Reading the Interface of a Nanobody Against a DUF433 Domain-Containing Protein

The target is a bacterial DUF433 domain-containing protein, and the surface the binder covers is built from helices and the loops beside them. It mixes three characters: acidic side chains that attract positive charge, a few greasy and aromatic residues that reward close packing, and exposed backbone that can take hydrogen bonds. The binder is a nanobody, a single antibody domain that makes most of its contacts through three variable loops, CDR1, CDR2 and CDR3. All structures and binding outcomes here are computed, not measured, and whether any of these designs really binds is unknown.

Target sequence: MVIPEELKEVLAAQPEIISGAVRFKGTRVPVQALLDTLGHGLPVSDFLEGFPDVTAEQALAVVQWQQNVARQTFGLELVA
Starting binder sequence, the first template: QVQLVESGGGLVQAGGSLRLSCAASGSISDLYKVGWYRQAPGKERELVAAIIIRRGKTYYADSVKGRFTISRDNAKNTVYLQMNSLKPEDTAVYYCAAVARGTGDSYWGQGTQVTVSS

This is the structural model for those sequences.
Amino acid sequence: MVIPEELKEVLAAQPEIISGAVRFKGTRVPVQALLDTLGHGLPVSDFLEGFPDVTAEQALAVVQWQQNVARQTFGLELVA
Amino acid sequence: QVQLVESGGGLVQAGGSLRLSCAASGSISDLYKVGWYRQAPGKERELVAAIIIRRGKTYYADSVKGRFTISRDNAKNTVYLQMNSLKPEDTAVYYCAAVARGTGDSYWGQGTQVTVSS
């Protein structure tokens, strides 16, 4: 599955939009733009400044999910 | 609506250097990220280096760290890839790509061939 159930309210993917890339729902902004920003060592606030149509709630949902994937992989307690 | 034009590719001996340029048709301050990608025959396209334009933060694939440097010149609306200590494995078509601020739309250049002979 491309989009986790817990993220279906904030992400979308449709074949006709950016070749089916996973994007923030209601925008053309790919989730990769957030992940790349974080991977370059920049905060979520830099991403939100660059892409104002994405809400903080949408971006932070992805960050929380990413955290919990890592925690689950390491056998750690999940966060809400 | 942004055009990207790569230049600087060519044939070079192993151990040599090349500098690629990616000239944008508009201000690069309107771009969020510019990246260099490469694709060798029979292989998938891979990210080589990227820069977040506003903050100047850079990223490099492990295979090129310490050998390649991405940079920008805002006055010339150009992003560079300095490639040092080139290896035959670096042989590929190199593409410049950008993500626009706001919309997140992607733009790609036409590509420039880099060939590293042994």

Residues are numbered sequentially along each chain. On the target, D36, D46 and E49 supply the negative charge, H40, L42, F47 and F51 offer packing surface, and G50 exposes backbone. In the starting model, the binder's Y32 (CDR1) hydrogen-bonds to T37 and packs on G50 and F51. Its K33 pairs with D36, R55 (CDR2) with D46, and both R54 (CDR2) and R101 (CDR3) with E49. I52, K57 and Y59, all in CDR2, lie against H40, the first two also reaching L42. In CDR3, V99 packs on F51, G102 shares a backbone-to-backbone hydrogen bond with G50, and D105 pairs with R28. Each design below is compared with the template, the best design so far.

Y32F, in CDR1, is expected to weaken binding greatly, so the template stays. Y32 hydrogen-bonds to the target's T37 and packs on G50 and F51. Phenylalanine keeps the aromatic ring but lacks the hydroxyl, and the model cannot place it reliably. The likely reason is the lost hydrogen bond, since the hydroxyl is all that separates the two side chains.

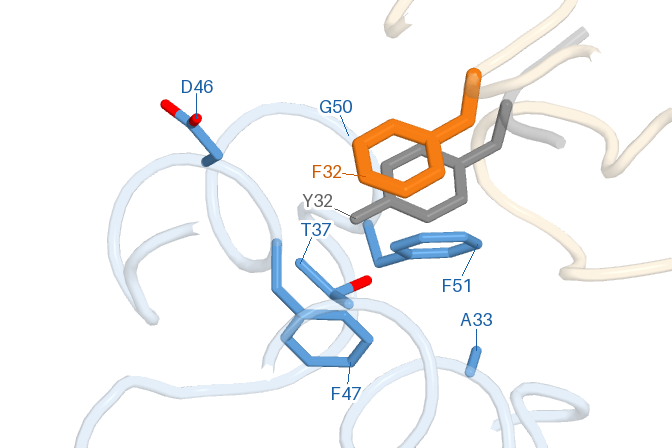
Close-up of Y32F, with the old side chain in gray, the new one in orange and target residues including T37, G50 and F51 in blue. Here and below, any dashes link polar atoms that lie close in one sampled model; only those that persist from model to model count as bonds in the text.

G102Y, in CDR3, gives a variant predicted to associate with the target less readily than the template, which is kept. The backbone hydrogen bond between position 102 and the target's G50 survives, and the new ring packs on P52. That added contact does not pay off in the prediction, perhaps because a bulky side chain is hard to fit where glycine had none.

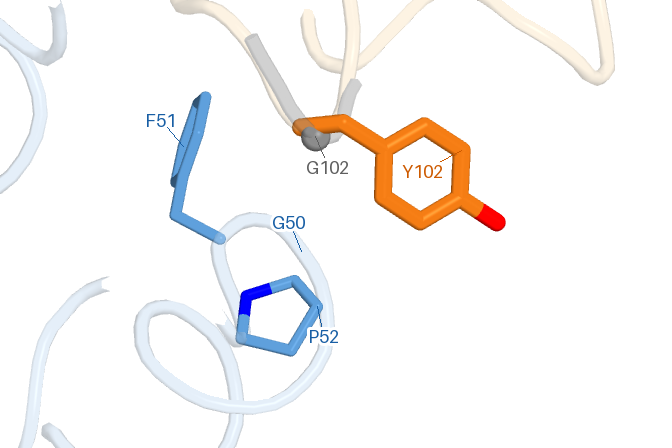
Close-up of G102Y beside the target's G50, F51 and P52.

The complex formed by the target and the binder bearing A100R, in CDR3, is likely tighter than with the template, and this design becomes the new template. The contacts do not explain why. Both alanine and arginine at position 100 only come near the target's F51, and elsewhere I52 loses its packing on H40 and R55 its packing on L42. Arginine's positive charge may suit a surface rich in acidic residues, but no specific pairing is seen.

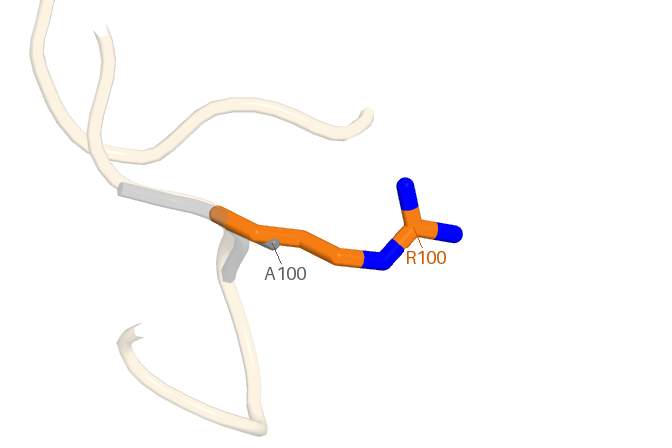
Close-up of A100R, where no target residue is close enough to be drawn.

In comparison to the template, the binder carrying Y59A, in CDR2, shows a predicted gain in affinity for the target, and it is carried forward. Y59 packs on the target's H40, while the much smaller A59 rests on L42. Y32 now also packs on D46 and F47 and hydrogen-bonds to the backbone of F47. Against this, K33 loses its salt bridge with D36, D105 its salt bridge with R28, and V99 its packing on F51. Removing the large ring may let the binder settle so that Y32 is better used.

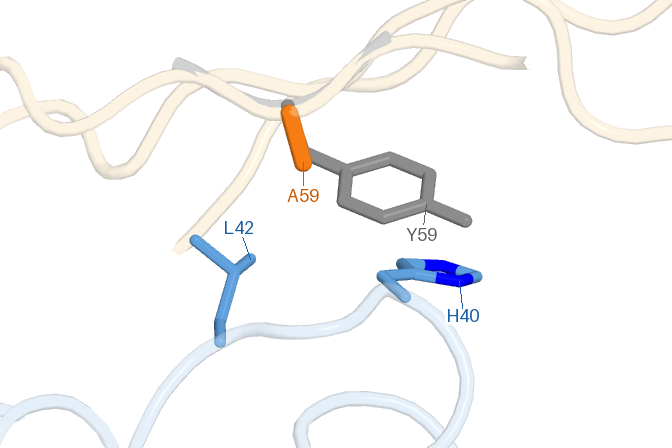
Close-up of Y59A, with the old binder laid onto the new pose, near the target's H40 and L42.

For R101Y, in CDR3, the predicted change in binding is a large decrease, and the template is unchanged. R101 forms a salt bridge with the target's E49 and hydrogen-bonds to that residue's backbone. Tyrosine is uncharged, so it cannot replace the salt bridge, which probably accounts for much of the loss. The model gives no dependable placement for it.

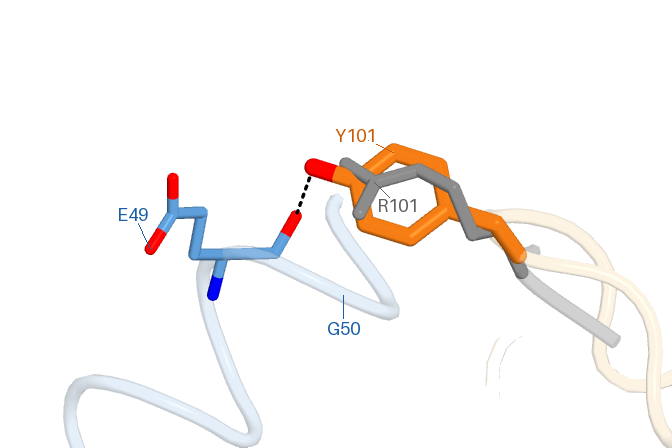
Close-up of R101Y beside the target's E49 and G50.

G102E, in CDR3, is expected to weaken binding, and the template stays in place. As with tyrosine, the backbone hydrogen bond to the target's G50 holds and the new side chain packs on P52. A59 gains packing on H40, but Y37, a framework residue, loses both its hydrogen bond to H40 and its packing there, and I52 no longer packs on D46. A negative charge is also a doubtful addition near the target's acidic residues.

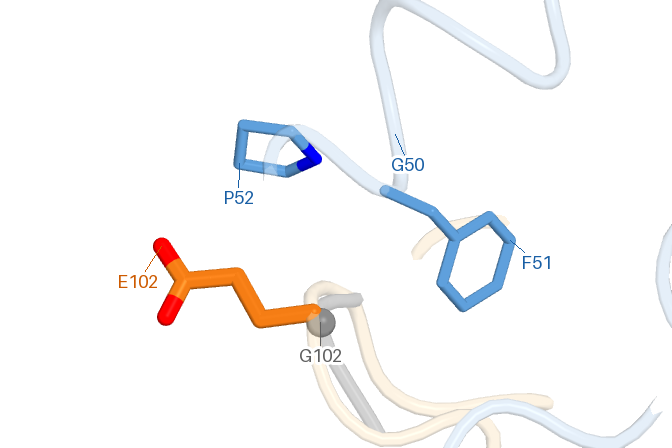
Close-up of G102E beside the target's G50, F51 and P52.

R55E, in CDR2, yields a variant predicted to associate far less readily than the template, which remains. R55 forms a salt bridge with the target's D46, packs on D46 and E49, and hydrogen-bonds to the backbone of S45. Glutamate reverses the charge, so attraction to D46 and E49 should become repulsion. No reliable position emerges for the new side chain.

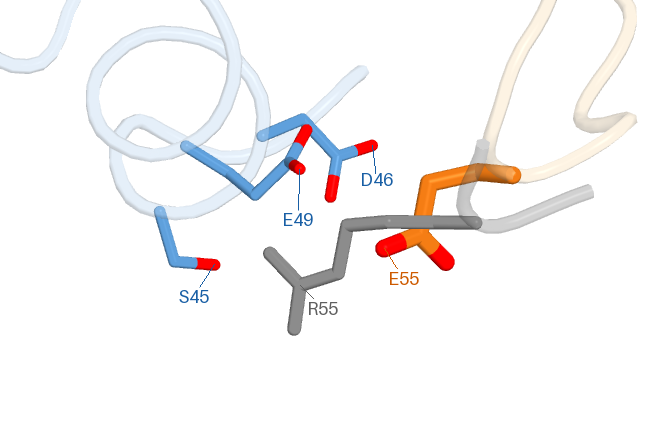
Close-up of R55E beside the target's S45, D46 and E49.

The complex formed by the target and the binder bearing G102L, in CDR3, is likely looser than with the template, so the mutation is dropped. Leucine, too, keeps the backbone hydrogen bond to G50 and packs on P52. K57 even gains a salt bridge with D46, and A59 packs on H40, while Y37 loses its packing on H40. The contact tally does not explain the result, though the cost of adding bulk at a glycine remains a plausible reason.

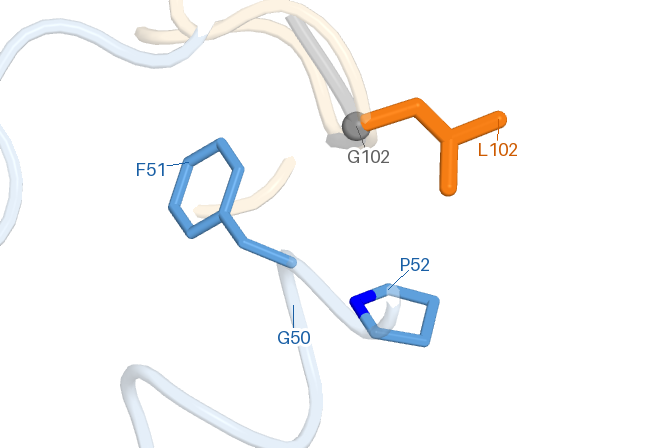
Close-up of G102L beside the target's G50, F51 and P52.

In comparison to the template, the binder carrying A59P, in CDR2, shows a predicted gain in affinity for the target, and it becomes the template. A59 packs only on the target's L42, whereas P59 covers both H40 and L42. K57 now packs on D46 and forms a salt bridge with it. Y32 loses its hydrogen bond to the backbone of F47, Y37 its hydrogen bond to H40, and K33 its packing on H40. Proline may do well here because it is greasy and rigid yet smaller than the original tyrosine.

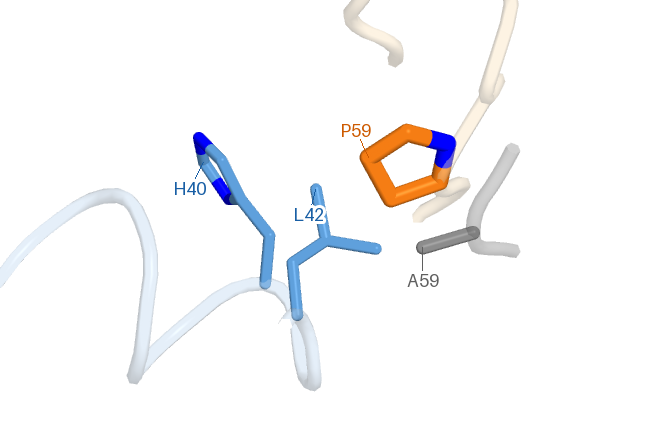
Close-up of A59P beside the target's H40 and L42.

For T103V, in CDR3, the predicted change in binding is a large decrease, and the template is retained. Threonine and valine are similar in size, and both merely approach the target's R28, V29, P30 and F51. Farther away, Y32 loses its packing on F47, R55 on E49 and K57 on D46. Valine lacks threonine's hydroxyl, which may matter, but the contacts show no hydrogen bond from it and do not account for so large an effect.

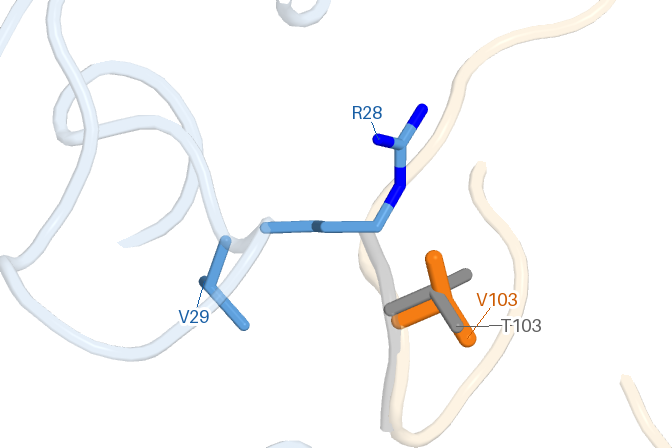
Close-up of T103V beside the target's R28 and V29.

G102A, in CDR3, is expected to weaken binding greatly, leaving the template as it was. Alanine adds only a methyl group, and the backbone hydrogen bond to G50 is still present. Y32 nevertheless loses its packing on F47, L47 (framework) on H40, and R55 on E49. Perhaps the loop needs the freedom that only glycine's backbone allows.

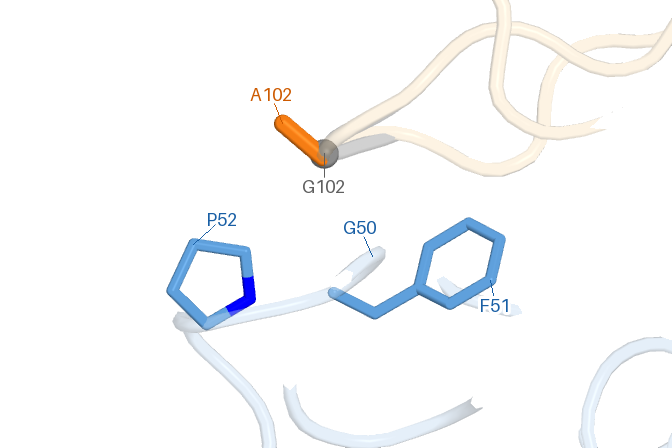
Close-up of G102A beside the target's G50, F51 and P52.

A50L, in CDR2, produces a variant predicted to associate less readily than the template, which is kept. A50 only comes near the target's H40, while the larger L50 packs on it. At the same time P59 loses its own packing on H40. The bigger side chain seems to take over a contact that was already being made, rather than add one.

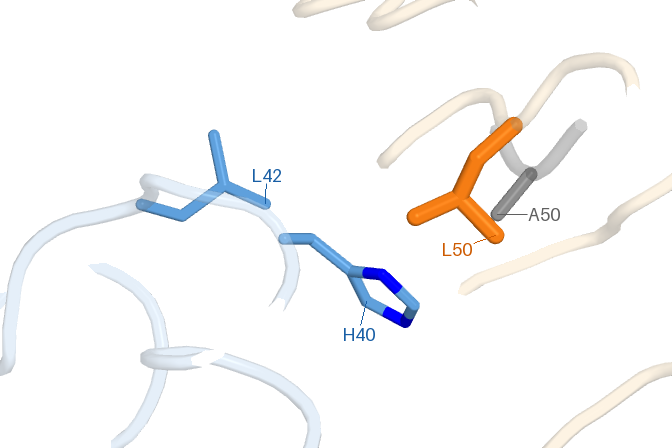
Close-up of A50L beside the target's H40 and L42.

The complex formed by the target and the binder bearing Y32S, in CDR1, is likely much looser than with the template, which stands. Y32 now hydrogen-bonds to T37 and packs on D46, F47, G50 and F51. Serine has a hydroxyl but no ring, so it is too small to cover that surface, and the model does not settle on a position for it.

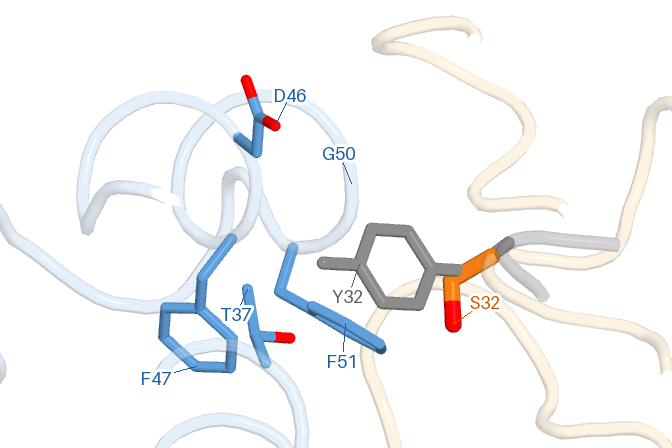
Close-up of Y32S, with the variant laid onto the earlier design's pose, near the target's T37, D46, F47, G50 and F51.

In comparison to the template, the binder carrying K57Y, in CDR2, shows a predicted loss of affinity for the target, and the template is unchanged. K57 packs on L42 and D46 and forms a salt bridge with D46. Tyrosine keeps L42, packs on H40 and hydrogen-bonds to the backbone of H40, but it has no positive charge to offer D46. R55 gains packing on L42 and loses it on E49, while Y32 and L47 lose their packing on F47 and H40. The missing charge is the likeliest reason.

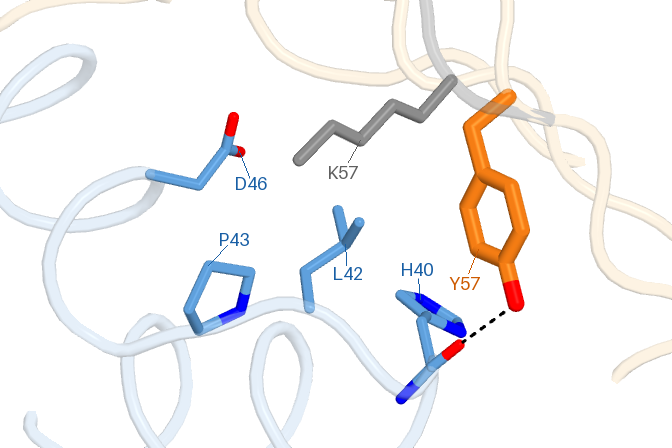
Close-up of K57Y beside the target's H40, L42, P43 and D46.

For Y32H, in CDR1, the predicted change in binding is a large decrease, so the template remains. Histidine is aromatic and polar, yet it packs only on F51, losing the hydrogen bond to T37 and the packing on D46, F47 and G50. Its smaller ring probably cannot cover the same area.

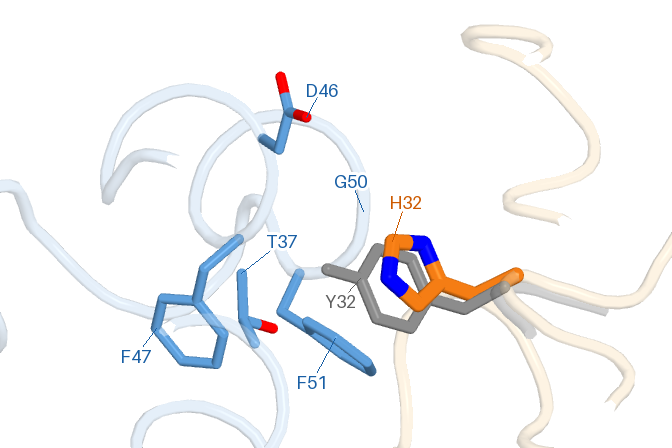
Close-up of Y32H beside the target's T37, D46, F47, G50 and F51.

I52A, in CDR2, is expected to weaken binding, and the template stays. Both isoleucine and alanine pack on the target's L42. Y32 gains a hydrogen bond to the backbone of F47 and Y37 gains packing on H40, while K57 loses its packing on D46. Alanine offers less greasy surface to L42, which may outweigh those gains.

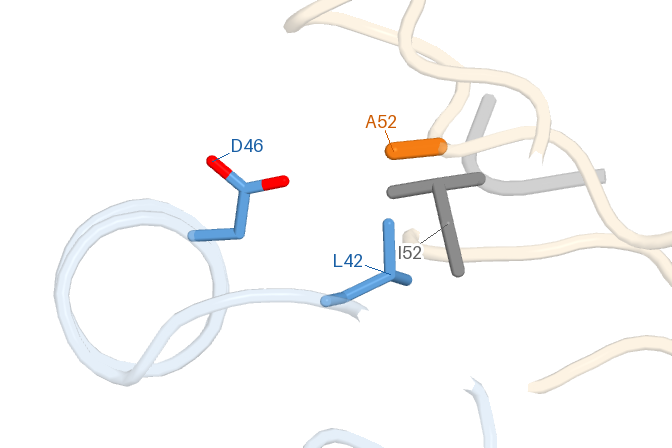
Close-up of I52A beside the target's L42 and D46.

G102S, in CDR3, gives a variant predicted to associate far less readily than the template, which is kept. The backbone hydrogen bond to G50 persists, and no other contact changes, so the contacts leave the loss unexplained. Like alanine, serine is small, which suggests that bulk alone is not the problem at this position.

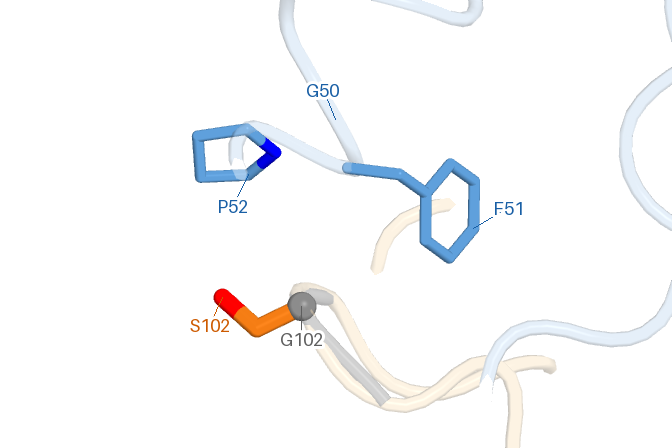
Close-up of G102S beside the target's G50, F51 and P52.

The best design is therefore the one carrying A100R + Y59P relative to the start, with position 59 having passed through alanine on the way. It is predicted to bind far better than the starting binder, though its modelled interface is only moderately confident.

Final binder sequence: QVQLVESGGGLVQAGGSLRLSCAASGSISDLYKVGWYRQAPGKERELVAAIIIRRGKTPYADSVKGRFTISRDNAKNTVYLQMNSLKPEDTAVYYCAAVRRGTGDSYWGQGTQVTVSS

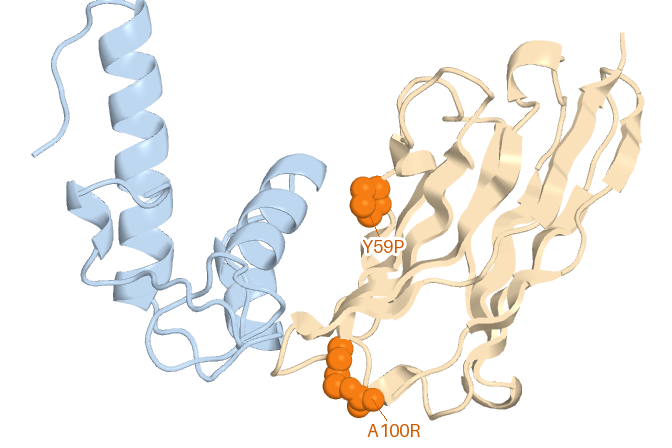
The whole final complex, with the target in pale blue, the binder in pale orange and the side chains that differ from the start as orange spheres.

What this target wants, as far as the predictions show, is positive charge against its acidic residues, one well-placed tyrosine, and compact greasy contacts around H40 and L42. They favor keeping tyrosine at 32, where phenylalanine, serine and histidine all fare far worse: the position seems to need both a broad ring and a hydroxyl. They favor arginine at 55 and 101 and lysine at 57, facing D46 and E49. Reversing the charge at 55 or removing it at 101 is predicted to be very costly, and removing it at 57 plainly so. R54 also pairs with E49, but it was never varied, so its importance is untested.

Around H40 and L42, the predictions favor isoleucine over alanine at 52, alanine over leucine at 50, and a compact residue at 59, where proline does better than alanine and alanine better than tyrosine. Glycine should stay at 102. Tyrosine, glutamate, leucine, alanine and serine all do worse there even though each keeps the backbone hydrogen bond to G50, so preserving that bond is not enough. Threonine at 103 and arginine at 100 are also favored, but the contacts do not say why, and those two preferences are best held loosely. The broader caution is that a new contact is not a gain in itself: several mutations here add packing and are still predicted to bind less well.